# Substitutions in a minibinder against a DUF4326 domain-containing protein

The target is a DUF4326 domain-containing protein from Streptomycetaceae.

Target sequence: MPVRLRGSRLTAETLSKGCVYVGQGSPYANPFRPGTPSASFPGTSMTAEEAVDLFAATLRGPVGRRYAERFATRLRGLDLVCTCPLDVPCHAGVLLRLANESPLGRPETPGSTHYLEGTTR

Starting binder sequence: SRRRLRRKVRRKYRRALKTGSALAFADDVADIMLDAMEEGPEEGEIAARVMRILMKYAATGSMSLEELFNEIMRQI

This is the structural model for those sequences.
């Protein structure tokens, strides 16, 4: 099972096989950064949890769904490298689930969009 | 190269001017940039910056076609 790894772009290049860097400076980077001003709560700093939630919500939306499909295809089966500490919420976790756990249109788990419906129960 | 990526994006923009669709333009540019990631380090860095803009567009949906094009070209 692919895993989330802590490292830099250089870490991913050094390992080279079976992993890809998804942090800042990659096409897979989360555009929502912890510590920057929150767009949702003016006057506050964005938390890691908010940044990850916004990333996931964007990929579920009608515009973002096509990017989710492209990301899932490119990242399936690969370990994902990001600089975030492993005990901190990170968009790499969203990408792992997207690519490996029932991406949109995956035959083995029909209705992958249902993961949004099932999470409330 | 930088010039080649600018030319590809401009071509998609000219097509998008005819349709009026910022979404279609964003999709076309995303395809260009995902391919560019594998072309070399300079192209990969540009792809990262542009995909950030496209993800912001995906999150907000509030940019016009012209605004989106200008933001993208600023990064290339």
């Amino acid at each position: 099972m692919p895993v989330r790894l802590r490292g830099s772009r250089l870490t991913a290049e050094t390992l080279s096989k079976g992993c890809v860097y998804v942090g800042q400076g990659s096409p897979y980077a989360n555009p929502f950064r912890p510590g920057t001003p929150s767009a949702s709560f003016p006057g506050t700093s964005m938390t890691a949890e908010e940044a990850v939630d916004l990333f996931a919500a964007t990929l579920r939306g009608p515009v973002g769904r096509r990017y989710a499909e492209r990301f899932a295809t490119r990242l399936r089966g690969l370990d994902l490298v990001c600089t975030c500490p492993l005990d901190v919420p990170c968009h790499a976790g969203v990408l792992l689930r997207l690519a490996n756990e029932s991406p949109l249109g995956r035959p083995e788990t029909p209705g992958s969009t249902h993961y949004l419906e099932g999470t409330t129960r | 190269s930088r010039r080649r990526l600018r030319r590809k994006v401009r071509r998609k923009y000219r097509r998008a001017l005819k349709t009026g669709s910022a979404l279609a333009f964003a999709d076309d540019v995303a395809d260009i940039m995902l391919d560019a990631m594998e072309e070399g380090p300079e192209e990969g860095e540009i792809a990262a910056r542009v995909m950030r803009i496209l993800m912001k567009y995906a999150a907000t949906g509030s940019m016009s076609l012209e605004e989106l094009f200008n933001e993208i070209m600023r990064q290339i």

All structures and binding outcomes described here are computed predictions, and none has been measured experimentally.

## The contacts around target V63

The first step makes the substitutions L23→F/A26→L/D27→W in the binder's second helix. In the starting design, L23 rests on target V63, A26 grazes target Y67, and D27 forms salt bridges with target R66 and R70. Predicted affinity is far lower, so the starting design remains the running best. The variant cannot be placed on the target with confidence. Removing an acid beside the arginines may be costly, and the larger side chains may crowd the interface, but their effects cannot be separated.

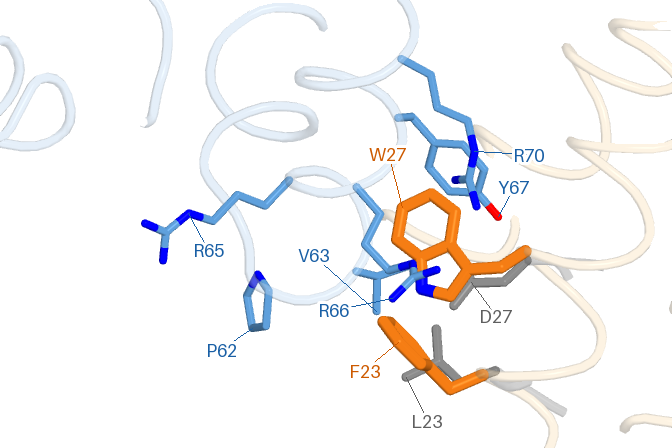
Binder D27→W and L23→F, overlaid on the earlier pose near target V63, R66, Y67 and R70, with old side chains in gray, new ones in orange and target residues in blue. Dashes in these pictures mark polar contacts in a single prediction; the description keeps to bonds found in a majority of the models.

In the binder's third helix, A58→K replaces an alanine that sits against target V63 and Y67. This lowers predicted affinity sharply. No reliable pose emerges, probably because a long, charged lysine fits poorly where a methyl group meets a valine and an aromatic ring.

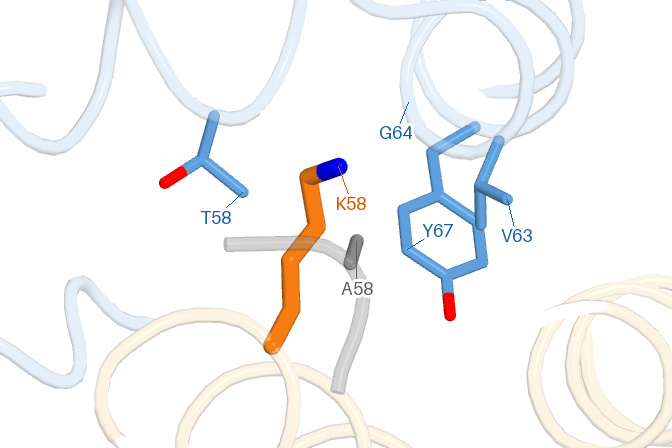
Binder A58→K beside target T58, V63, G64 and Y67.

## The target loop from G25 to F32

The step K56→F changes a third-helix lysine that lies against target P31. Predicted affinity is about the same, and the lysine is kept. The phenylalanine only brushes target F32, while contacts along the binder's second helix rearrange, with both gains and losses. The ring apparently buries too little surface to offer an advantage.

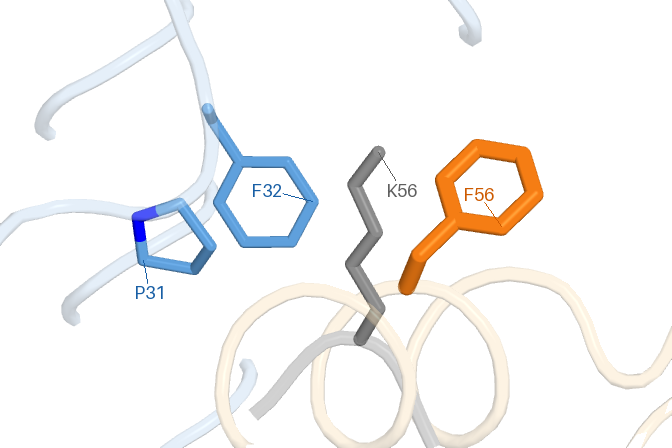
Binder K56→F with target P31 and F32.

Earlier in the same helix, A48→L enlarges an alanine that fits against target G25 and S26. The variant has lower predicted affinity and is set aside. Its placement is uncertain, but a steric explanation is plausible: a helix that approaches a loop's backbone closely leaves little room for leucine.

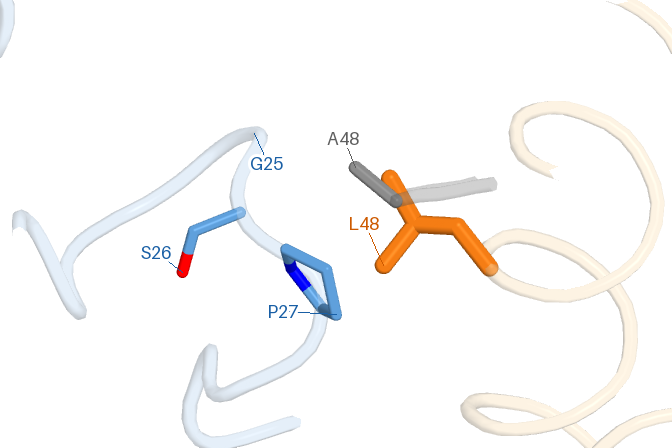
Binder A48→L with target G25, S26 and P27.

## The target arginines and neighbouring surfaces

On the binder's second helix, L34→T shortens a leucine that leans on target R70 and R74 and has a backbone hydrogen bond with the latter. Predicted affinity is essentially unchanged, leaving the running best as it is. Threonine retains contact with target R70. Target R74 gains a backbone hydrogen bond with binder M37 and loses its salt bridge with binder D35, changes that may roughly cancel.

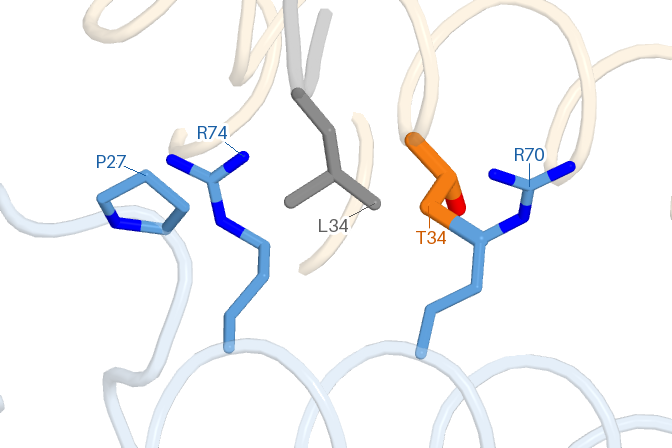
Binder L34→T with target P27, R70 and R74.

The substitution L34→E puts an acid in place of that same leucine, against target R70 and R74. Predicted affinity is higher, and this variant becomes the running best. The glutamate forms a salt bridge with target R70 while lying along target R74. Binder A30 also comes into contact with target R70, although binder D35 loses its salt bridge. Charge complementarity is the likely benefit, since neutral threonine brings no comparable gain.

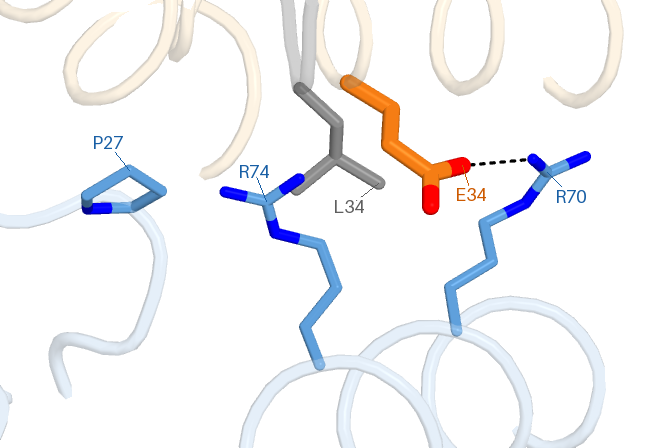
Binder L34→E with target P27, R70 and R74.

With binder E34 carried forward, the next step is M37→E/K56→I/G61→R. In the running best, second-helix M37 touches target P27 and R74, whereas neither K56 nor G61, in the loop after the third helix, has a steady partner. The result is a far lower predicted affinity. There is no dependable pose to interpret, and although the loss of methionine's nonpolar contact could contribute, this step alone cannot assign the cost.

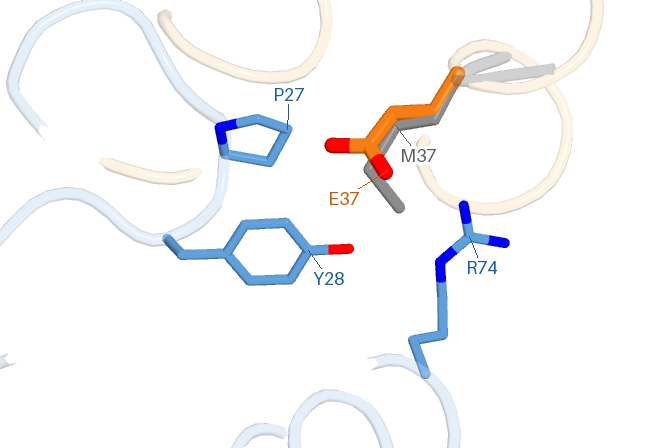
Binder M37→E overlaid on the earlier pose, near target P27, Y28 and R74.

Made alone, M37→E replaces the methionine that touches target P27 and R74. Predicted affinity is lower than that of the running best. The glutamate makes a salt bridge with target R74 but gives up the proline contact, and target R70 loses both its salt bridge with binder D27 and its contact with binder A30. An added ion pair seems to be poor compensation for nonpolar contact with the target loop.

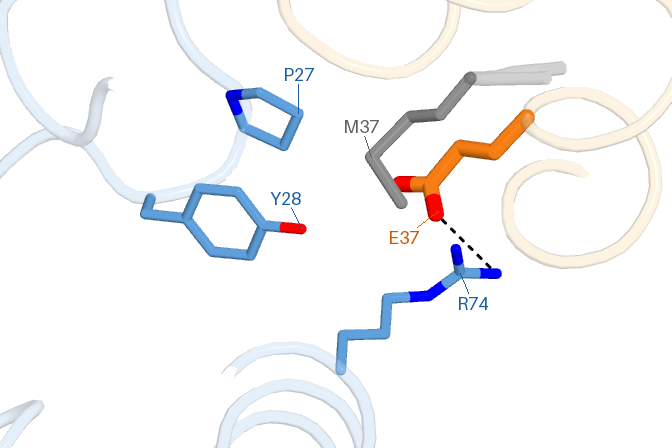
Binder M37→E with target P27, Y28 and R74.

The step D31→Y/E34→Q/M55→V involves both of the binder's interface helices. D31 and E34 each form a salt bridge with target R70, and M55 nestles among target P31, F55, T58 and L59. Predicted affinity falls steeply, and none of the substitutions is retained. The complex cannot be modelled confidently. Neutralizing the acids may weaken attraction to the arginine, and valine may be too short to fill the methionine's place; either or both could be responsible.

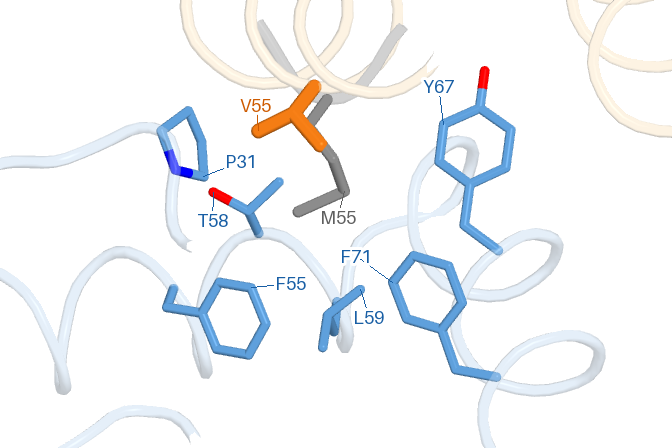
Binder M55→V overlaid on the earlier pose, among target P31, F55, T58, L59, Y67 and F71.

In the binder's loop, G61→R adds a long side chain where glycine has no persistent target contact. Predicted affinity is lower, so glycine stays. The arginine merely skims target P62 and V63, and these contacts do not explain the decline.

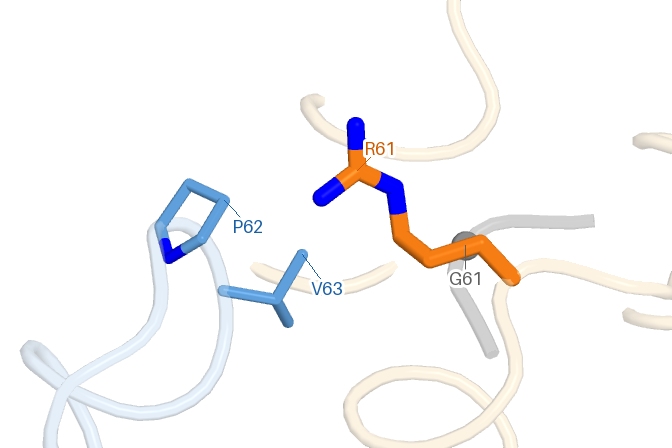
Binder G61→R near target P62 and V63.

Back on the second helix, E34→D shortens the acid that pairs with target R70 and lies along target R74. There is no appreciable change in predicted affinity, and the running best keeps glutamate. Aspartate forms its salt bridge with target R74 instead, suggesting that either arginine can serve as the partner for an acid here.

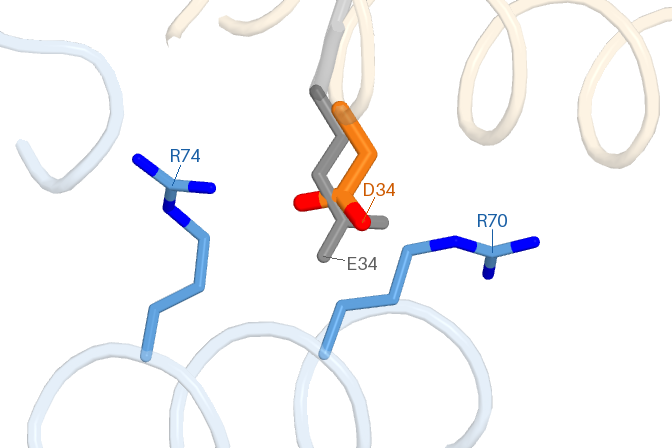
Binder E34→D with target R70 and R74.

The combination E34→L/K56→I/G61→R removes the binder glutamate paired with target R70 and alters two positions without steady contacts. Predicted affinity is higher, and all three substitutions pass into the running best. The binder shifts on the target. Its L34 now lies against target R66, Y67 and R70, with a backbone hydrogen bond to R70, while its I56 meets target P31 and its R61 grazes target P62. Binder D31 gains a salt bridge with target R66, binder D27 loses its bridge with target R70, and binder L23 moves from target V63 to P62.

Taken singly, leucine at position 34 and arginine at position 61 each rank below the residue they replace here, so their effects appear to depend on context. Isoleucine against the proline may favor the shifted pose, but no variant isolates it.

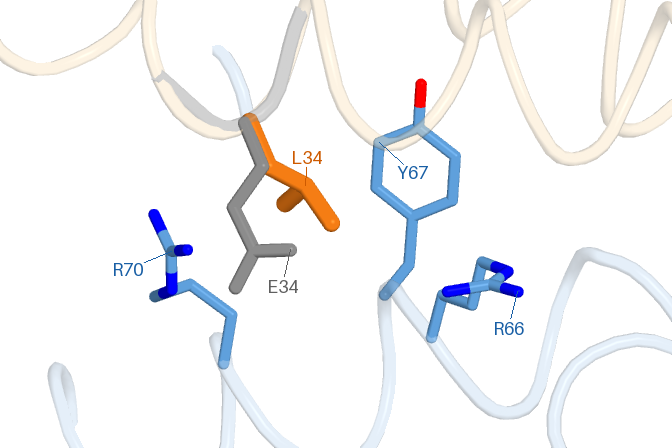
Binder E34→L near target R66, Y67 and R70, with the earlier binder overlaid on the variant's pose.

## The aromatic surface at target Y67 and F71

In the third helix, M51→I replaces a methionine that contacts target P27, Y67 and F71. Predicted affinity is much lower, and methionine is kept. Isoleucine makes only glancing contact with target P27 and F71, although binder A48 gains contact with target P27 and binder M55 with target Y67. Hydrophobicity alone seems insufficient: the site probably needs the reach and flexibility of methionine, which a shorter, β-branched side chain lacks.

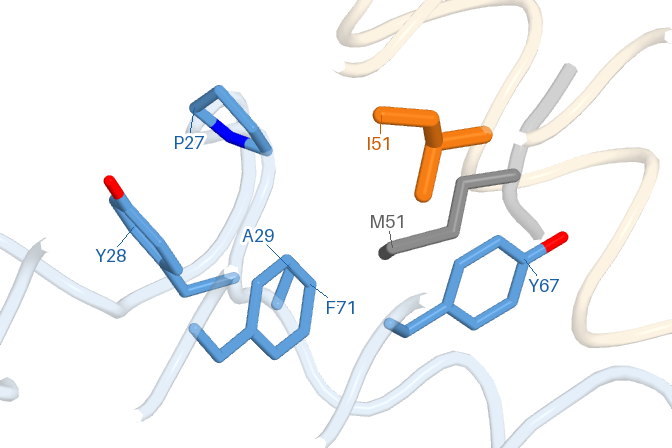
Binder M51→I with target P27, Y28, Y67 and F71.

The substitution A30→Q lengthens a second-helix alanine that rests on target Y67. With a higher predicted affinity, the variant becomes the running best. Glutamine lies along target Y67 and R70, hydrogen bonding to the tyrosine's backbone and to the arginine. The pose shifts again, bringing binder L23 against target V63 and R66 and binder A26 against target Y67, while binder D31 parts from target R66. The gain plausibly comes from a side chain long enough to add surface contact and bring its amide to polar partners.

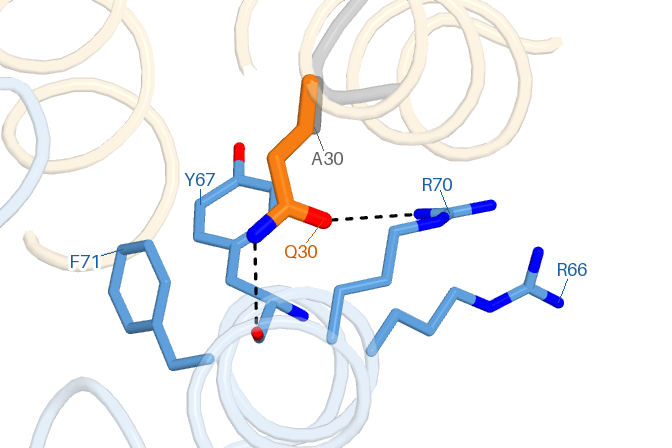
Binder A30→Q near target R66, Y67, R70 and F71, with the earlier binder overlaid on the variant's pose.

## The flanks of the aromatic surface

The next step is S21→D/D35→E/A48→S. In the binder, loop residue S21 has no stable target contact, D35 forms a salt bridge with target R74, and A48 sits against target G25, S26 and P27. Predicted affinity drops a long way. Binder D21 still has no steady partner, and E35 only just reaches target R74. Binder S48 keeps the alanine's contacts and adds a hydrogen bond to the backbone of target G25, but neighbouring A47 loses contact with target P27. The lost salt bridge or the cost of burying a hydroxyl could outweigh the new bond, though no single substitution can be blamed.

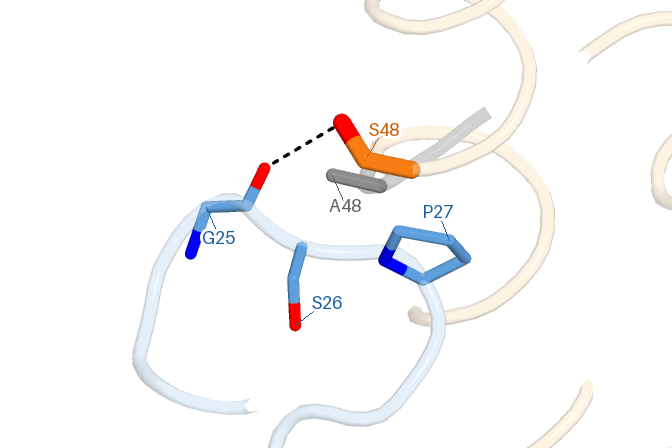
Binder A48→S with target G25, S26 and P27.

The substitution M37→E is now made in the present running best, where the methionine lies against target P27 and Y28. Predicted affinity is far lower, and methionine is retained. The variant has no trustworthy pose. Together with the earlier single substitution, this suggests that the target's proline and tyrosine rings are better matched by a nonpolar side chain than by a carboxylate.

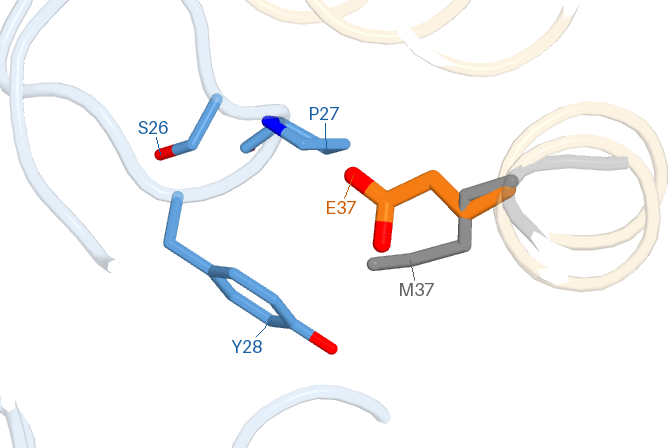
Binder M37→E overlaid on the earlier pose, near target S26, P27 and Y28.

The step D31→Q/A47→L/A58→F changes the binder aspartate paired with target R70 and two third-helix alanines, A47 against target P27 and A58 against target V63 and Y67. A large fall in predicted affinity leaves the running best unchanged. The binding geometry is unresolved. Bulk at the alanine positions may hold the helix away from the target, and the lost charge may add to the cost, but the contributions are not separable.

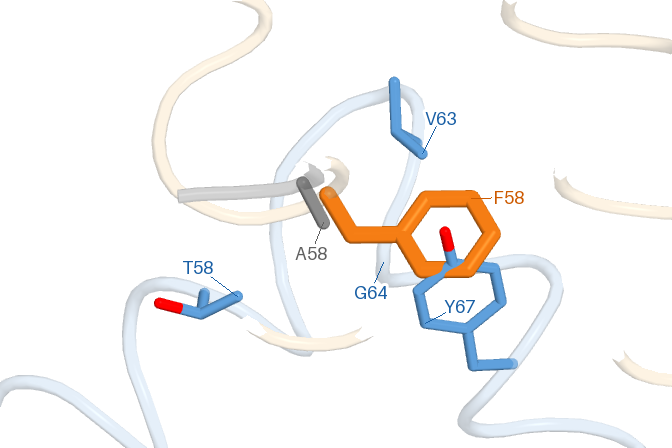
Binder A58→F overlaid on the earlier pose, near target T58, V63, G64 and Y67.

## The interface as a whole

The best design overall differs from the start by A30→Q/K56→I/G61→R. Its predicted affinity is far higher than that of the starting design, and its interface is modelled with confidence.

Final binder sequence: SRRRLRRKVRRKYRRALKTGSALAFADDVQDIMLDAMEEGPEEGEIAARVMRILMIYAATRSMSLEELFNEIMRQI

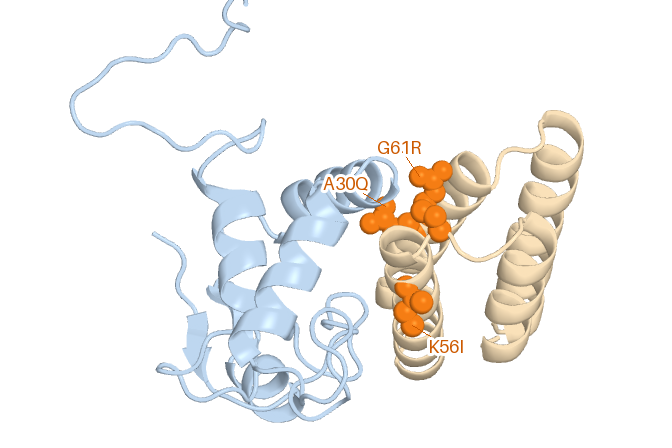
The whole final complex, with the target in pale blue, the binder in pale orange and the side chains that differ from the start as orange spheres.

The predictions favor a binder that covers the target's nonpolar surface with long, flexible side chains. Binder M37 meets target P27 and Y28, M51 reaches target P27 and F71, and M55 lies among target P31, F55, T58, L59 and Y67. Single substitutions support methionine at positions 37 and 51, whereas the evidence at 55 comes only from a combined step. Where the third helix approaches the target closely, at binder positions 48 and 58 and possibly 47, the predictions favor alanine.

Along the second helix, they favor glutamine at binder position 30, hydrogen bonded to target Y67 and R70. Aspartates at 27, 31 and 35 complement target R66, R70 and R74, although none is tested alone. Binder position 34 is more tolerant, accepting an acid or leucine according to context, and I56 and R61 are supported only as a pair alongside L34. The changes to avoid are an acid at binder position 37, a shorter branched residue at 51, bulk at 48 and a long charged side chain at 58. A new salt bridge or hydrogen bond does not ensure higher predicted affinity when existing contacts are lost along with it.